# Nanobody mutations against a helix-turn-helix domain-containing protein

Target, from Alphaproteobacteria: MTLRSNLMTALRHEVKRWNVTQAEAAARLGISQPRLNKLVKGRFNEFRLDTLAELASKAGLTLRMTIAAPKPPPKKKRAAEKTPVAA

Starting nanobody, numbered sequentially along its chain: QVQLQESGGGLVQAGGSLRLSCAASRSLDSINLLNWYRQPPGMQRELVATIANLGLELYADSVKGRFTISRDRARNTVYLQMNSLKPEDTGVYYCNAIVVDRYSGAEYDYWGQGTQVTVSS

Here is the predicted structure of the unmutated complex.
């Protein structure tokens, strides 16, 4: 799941919770009803990340990002599906 | 199918702290979003906090800076640390999991039973 996809899913869920018409939800978010329909249908490729963050703010939500230290690459996983052969 | 079990609610004085826990019946990596909701007395259920992969956290503006969502993948548990509690934070707190089928895109959500938080002045 991409960051845009995660954020869009959260916004779709919040809009559903409002239990209002798409016209009313669009008004709350400050977007057109056709654009709200794309949001509700999960057309995440049609929304930039900054746009989704702005919509989250209009929904009364504050976005935070936590950056973790990179994991080291796995040493070897080529034979993960099979039993290794003893040399 | 995800089963969720909340714990950690109770009575606390204003300014105090509580930590809520939500144990999930399956790996947190298989759950797309984990949420805390609350339902204040006589009011509609409202989103409090969200955690997702890639470091995404969302907070209601009303709890920003006071509440922190986190998770422990080894224990399949998500937490809500609630500091500087106010009487308006009183309500039933619910854990919620959203699972998105990677192939069909179908969205499924699962709810816990809720845990009561009461903040007295």
């Amino acid at each position: 799941m991409t960051l845009r996809s995660n954020l869009m899913t959260a916004l779709r869920h919040e809009v559903k919770r409002w239990n209002v018409t798409q016209a009313e939800a669009a008004a709350r978010l400050g977007i057109s009803q056709p654009r709200l329909n794309k949001l509700v249908k999960g057309r995440f490729n049609e929304f930039r990340l900054d746009t989704l963050a702005e919509l989250a703010s209009k929904a009364g939500l504050t976005l935070r990002m936590t950056i973790a230290a990179p994991k080291p690459p796995p040493k070897k996983k080529r034979a993960a599906e099979k039993t290794p052969v003893a040399a | 199918q995800v089963q969720l079990q909340e714990s950690g609610g109770g009575l606390v004085q204003a300014g105090g702290s509580l930590r809520l826990s939500c144990a999930a019946s399956r790996s947190l990596d298989s759950i797309n979003l984990l949420n805390w909701y609350r339902q204040p007395p006589g009011m509609q259920r409202e989103l409090v906090a969200t955690i997702a992969n890639l470091g995404l956290e969302l907070y209601a503006d009303s709890v920003k800076g006071r509440f922190t969502i986190s998770r422990d993948r080894a224990r399949n548990t998500v937490y809500l640390q609630m500091n500087s509690l106010k009487p308006e934070d009183t309500g039933v707190y619910y854990c919620n999991a959203i699972v998105v089928d990677r192939y069909s895109g179908a969205e499924y959500d699962y709810w816990g039973q809720g845990t009561q938080v009461t903040v007295s002045s």

All structures and effects described here are computed predictions, not measurements.

## N53R/E107Q

N53R/E107Q sends computed binding sharply down. In the parent, initially the starting nanobody, CDR2 Asn53 makes a backbone-mediated hydrogen bond with target Asn6, and CDR3 Glu107 forms a salt bridge with target Arg12. Neutral glutamine cannot form that bridge, but the candidate has no reliable placement, and either mutation could be responsible.

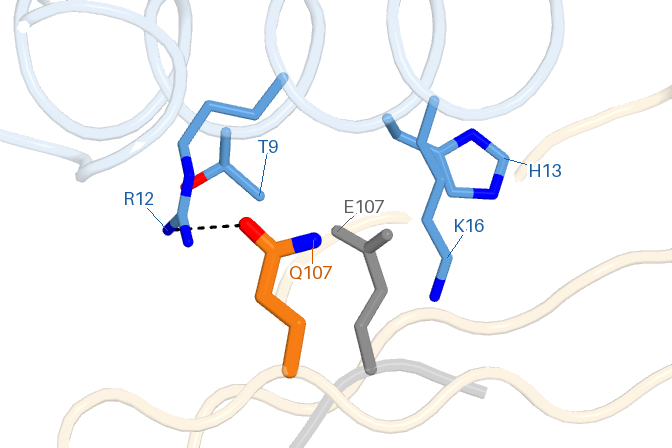
E107Q near target Thr9, Arg12, His13 and Lys16, with the old side chain gray, the new one orange and target residues blue. Here and below, any dashes link polar atoms that lie close in one sampled model; the text counts only contacts that most of the models share.

## L56I/N96H

Computed binding also falls steeply with L56I/N96H. The parent's CDR2 Leu56 nestles among target Leu3, Asn6, Leu7, Leu63 and Met65, a largely hydrophobic patch, while its CDR3 Asn96 only grazes target His13. The candidate's position is too uncertain to show which mutation matters.

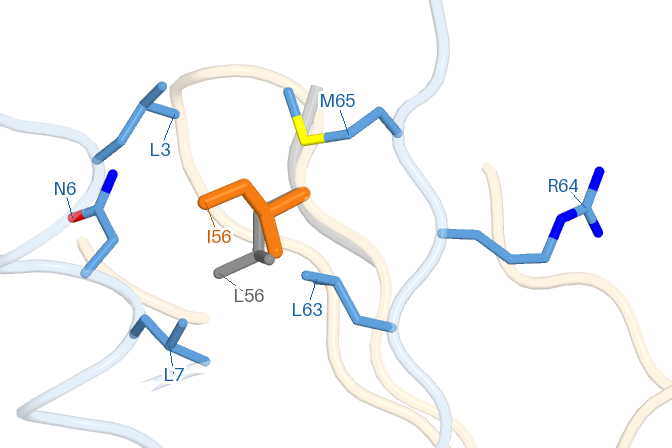
L56I with target Leu3, Asn6, Leu7, Leu63 and Met65.

## L56F/Y59N

With L56F/Y59N, computed binding goes up. Binder Phe56 covers the same patch except for Leu3, and its ring may suit that nonpolar surface. In CDR2, Asn59 gives up tyrosine's contact with target Arg64 but keeps the main-chain bond to target Thr62. Binder Asn32 gains a hydrogen bond to target Asn6, and Leu58 reaches target Leu61. The credit cannot be divided, and both mutations enter the parent.

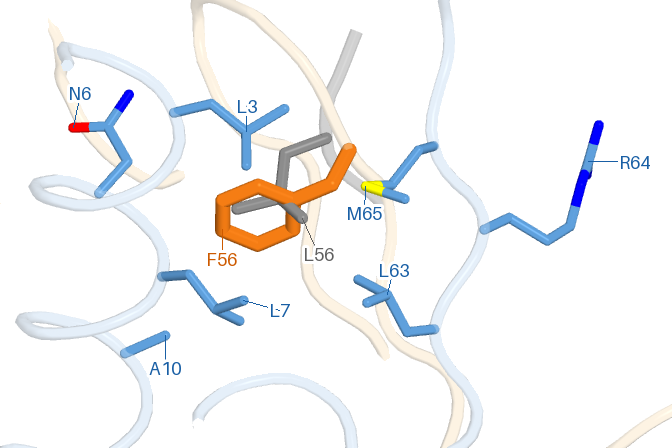
L56F among target Leu3, Asn6, Leu7, Leu63 and Met65.

## L33F

L33F alone brings a large drop in computed binding. The parent's Leu33, in CDR1, rests against Thr9 and Ala10 on a target helix. The candidate does not dock convincingly, perhaps because a rigid ring is too bulky for this close approach.

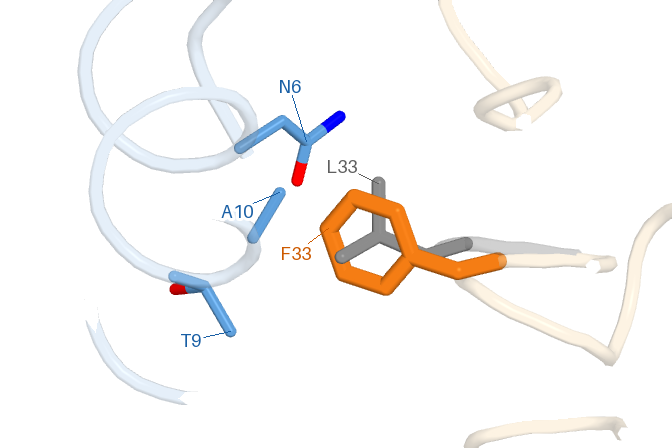
L33F beside target Asn6, Thr9 and Ala10.

## G55I

Computed binding goes far down with G55I. Like the glycine it replaces in CDR2, Ile55 bonds to the main chain of target Thr66, and it adds contact with target Leu3. However, binder Asn53 loses its hydrogen bond to target Asn6, and binder Leu54 leaves target Thr2. The loop may need glycine's backbone freedom to hold these neighbors in place.

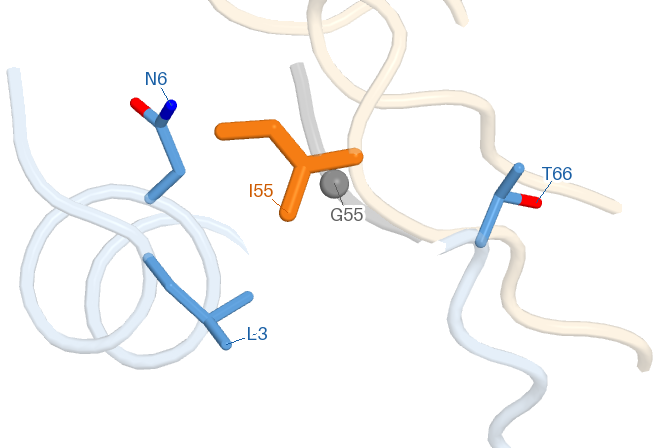
G55I near target Leu3, Asn6 and Thr66.

## F56I

F56I takes computed binding steeply down. The parent's Phe56 lies against target Asn6, Leu7, Leu63 and Met65. Isoleucine is also hydrophobic, though smaller and branched near the backbone. With no dependable structure for the candidate, the contacts cannot explain the fall.

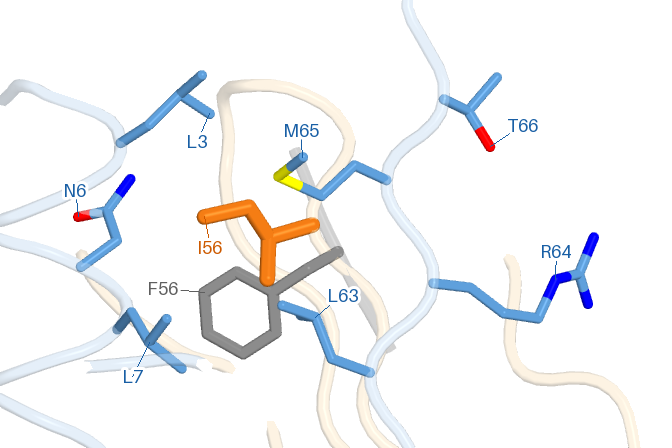
F56I with target Asn6, Leu7, Leu63 and Met65.

## F56H/D109G

For F56H/D109G, computed binding drops heavily, and no clear binding mode emerges. Histidine offers a more polar ring to the patch that binder Phe56 covers, while glycine removes the CDR3 Asp109 side chain that hydrogen-bonds to target His13. Either could be costly.

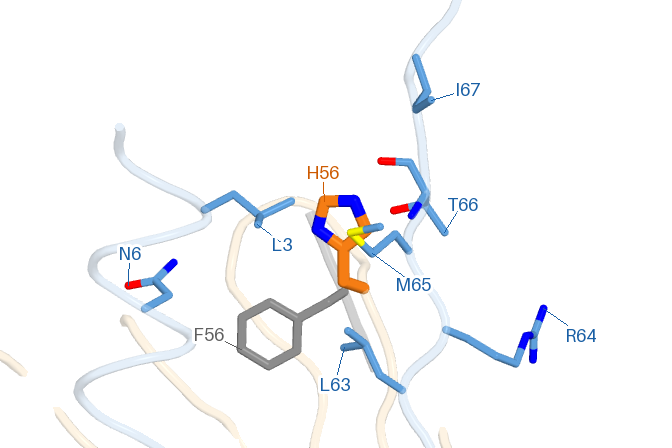
F56H near target Asn6, Leu63 and Met65, with the candidate laid onto the parent's pose.

## L54E

L54E raises computed binding and joins the parent. CDR2 Glu54 touches target Thr2 just as leucine does. Elsewhere, binder Glu107 gains a hydrogen bond to target His13 and framework Tyr37 loses one. A charged side chain may suit this lightly contacting position, but the contacts offer no clear cause.

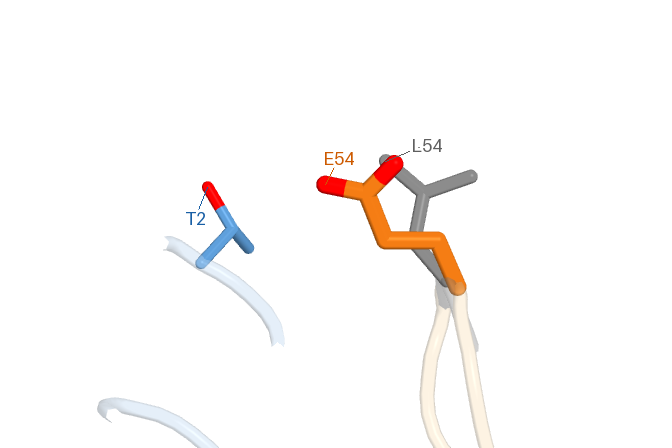
L54E beside target Thr2, with the old binder laid onto the new pose.

## G55R/F56M

Computed binding goes down with G55R/F56M. Binder Arg55 keeps the main-chain bond to target Thr66 and leans against that residue. Met56 retains most of the patch, which for the parent's Phe56 again includes Leu3, but misses target Met65. The nanobody shifts, and its Asn32 and Asn53 lose their hydrogen bonds to target Asn6. Either mutation could drive the move.

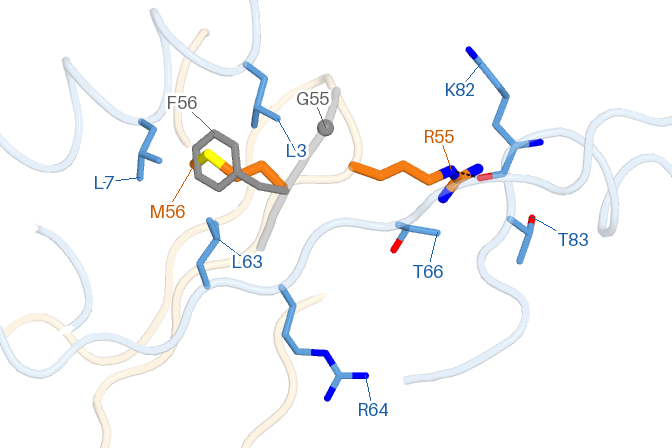
G55R/F56M with target Leu3, Leu7, Leu63, Arg64 and Thr66.

## G55Y/L58Y

G55Y/L58Y pushes computed binding far down, leaving the complex poorly defined. The parent's Gly55 pairs with target Thr66, and its CDR2 Leu58 sits among target Leu7, Leu61 and Leu63. Tyrosine might constrain the loop at 55 or crowd this leucine cluster at 58.

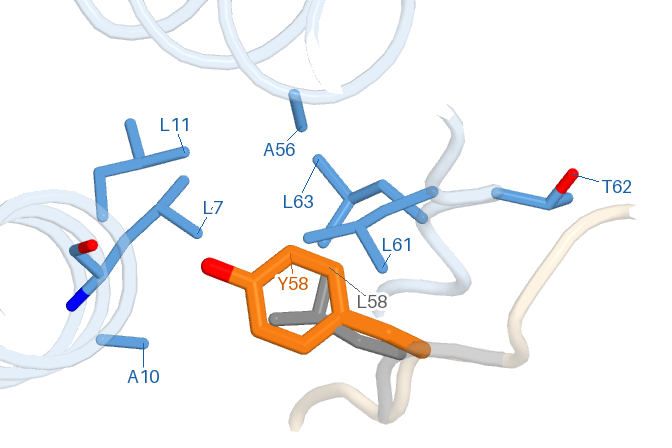
L58Y near target Leu7, Leu61 and Leu63, with the candidate laid onto the parent's pose.

## G55V/E57Y

G55V/E57Y lowers computed binding. Both CDR2 positions keep their main-chain bonds, while Val55 adds contact with target Ala68 and Tyr57 with target Arg64 and Thr66. Yet the nanobody moves, losing its Asn32 and Asn53 bonds to target Asn6 and its Phe56 contact with target Met65. Extra contact along the strand apparently does not compensate.

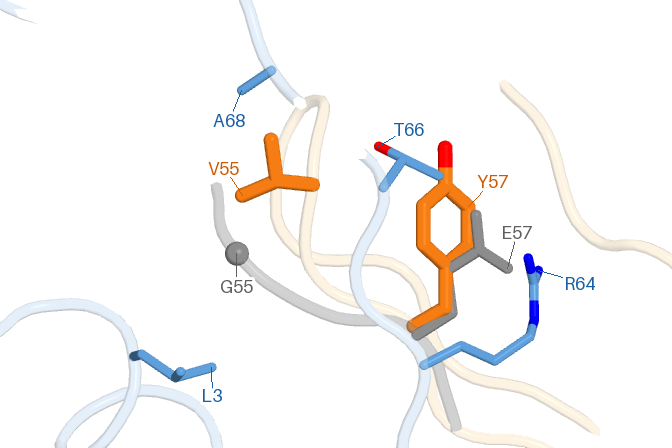
G55V/E57Y with target Arg64, Thr66 and Ala68.

## F56L/I98V

Computed binding holds about level with F56L/I98V. Binder Leu56 keeps target Leu3, Asn6 and Leu7 but misses Leu63 and Met65, and CDR3 Val98 touches target His13 as isoleucine does. As the nanobody shifts, new hydrogen bonds from its Tyr37 to target His13 and Glu14 may offset those lost at target Asn6 and Arg17. The parent is unchanged.

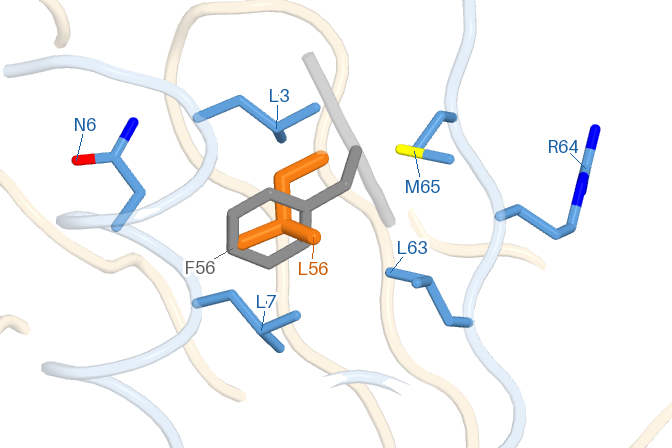
F56L among target Leu3, Asn6, Leu7, Leu63 and Met65.

## F56L/A106S

Under F56L/A106S, computed binding declines. CDR3 position 106 has no consistent target contact as either alanine or serine. Binder Leu56 misses target Met65, the nanobody shifts, and its Asn32 and Asn53 bonds to target Asn6 disappear. The previous candidate's new Tyr37 bonds are absent, which might account for the difference, though neither pair isolates F56L.

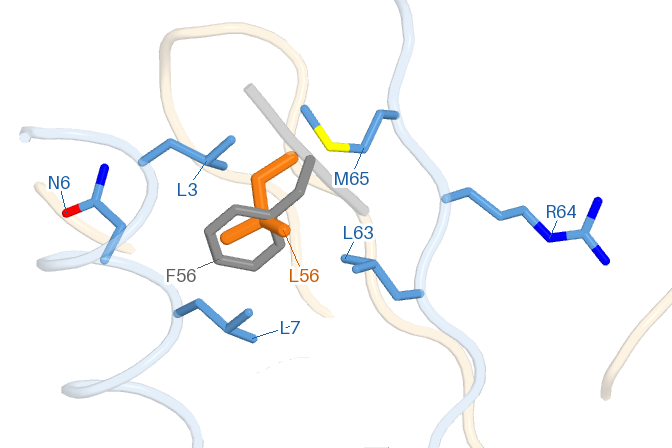
F56L with target Leu3, Asn6, Leu7, Leu63 and Met65.

## G55A/I98L

Computed binding plunges with G55A/I98L. Binder Ala55 keeps the main-chain bond to target Thr66, but Leu98 only brushes target Thr9 and His13, where isoleucine sits against His13. The nanobody repositions, trading hydrogen bonds around His13 and losing the one from its Asn53 to target Asn6. Even a methyl group may be unwelcome at 55, although weaker contact at 98 could also be to blame.

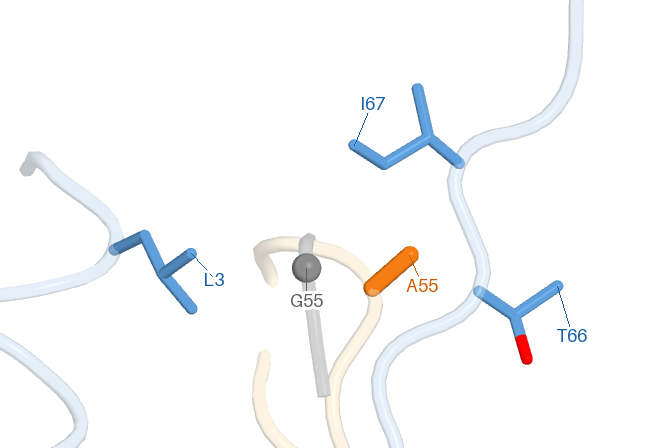
G55A near target Leu3, Thr66 and Ile67.

## F56I

In the parent carrying Glu54, F56I leaves computed binding essentially unchanged. Binder Ile56 touches target Asn6, Leu7 and Leu63 but not Leu3 or Met65. At target Asn6, binder Glu54 gains a backbone-mediated bond and Ala52 makes contact, while the Asn32 bond is lost. The same mutation fares far worse with Leu54, so its effect appears to depend on the surrounding loop. Phe56 stays in the parent.

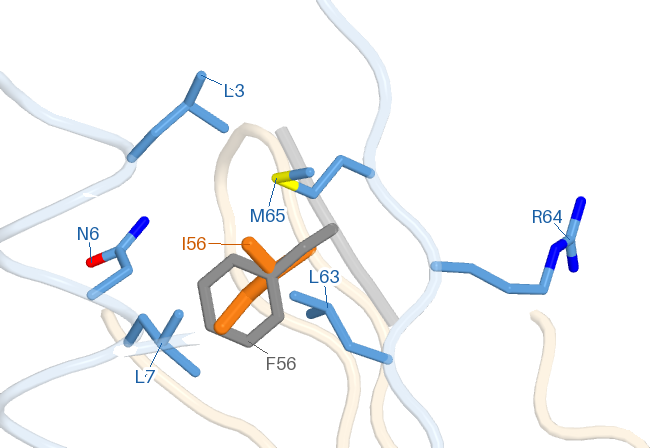
F56I beside target Leu3, Asn6, Leu7, Leu63 and Met65.

## F56I/I98Y

F56I/I98Y lifts computed binding, and both mutations are kept. Binder Tyr98 spans target Thr9 and His13, whereas isoleucine reaches only His13. The nanobody shifts, its Leu33 also meets His13, and Ile56 covers the whole patch, including target Leu3 and Met65. Since F56I alone is neutral in this parent, Tyr98 probably supplies the gain, at least alongside Ile56, by covering more of the helix.

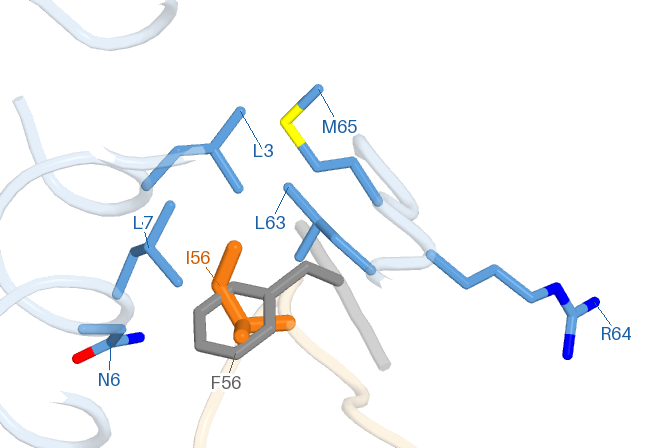
F56I among target Leu3, Asn6, Leu7, Leu63 and Met65.

## The resulting design and the target's preferences

The best design carries L54E/L56I/Y59N/I98Y. Its interface is confidently predicted, and its computed binding is far above the start.

Final sequence: QVQLQESGGGLVQAGGSLRLSCAASRSLDSINLLNWYRQPPGMQRELVATIANEGIELNADSVKGRFTISRDRARNTVYLQMNSLKPEDTGVYYCNAYVVDRYSGAEYDYWGQGTQVTVSS

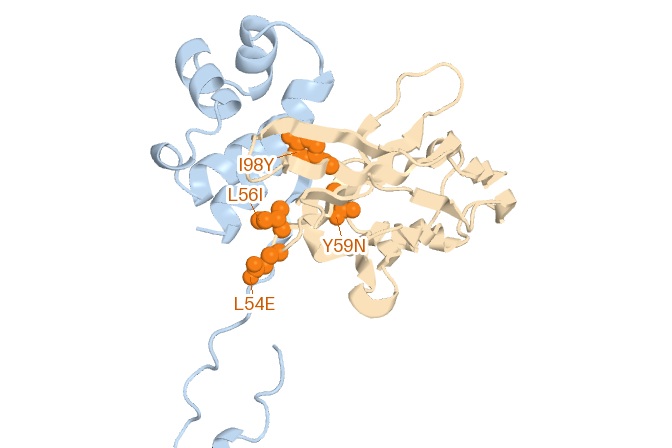
The whole final complex, with the target pale blue, the binder pale orange and side chains that differ from the start as orange spheres.

The predictions favor a binder that pairs with the target's strand while covering the adjacent helix. Binder Gly55, Glu57, Asn59 and Asp61 make main-chain bonds to target Thr66, Arg64, Thr62 and Gly60, respectively. Glycine is preferred at 55, where every candidate with a replacement loses computed binding, though only isoleucine is tested alone.

Between strand and helix, the target's Leu3, Leu7, Leu61, Leu63 and Met65 favor hydrophobic side chains: leucine at binder position 58, and phenylalanine or, in a loop with Glu54, isoleucine at 56. Along the helix, the predictions favor leucine over phenylalanine at 33 and tyrosine at 98, facing target Thr9 and His13.

Polar partners complete the modelled interface. Binder Asn53 and Glu54 bond to target Asn6, Glu57 to Arg64, Glu107 to Arg12 and Lys16, and Asp109 to His13. Removing these acids, or placing histidine at 56 or tyrosine at 58, looks unfavorable, although that evidence comes only from paired mutations.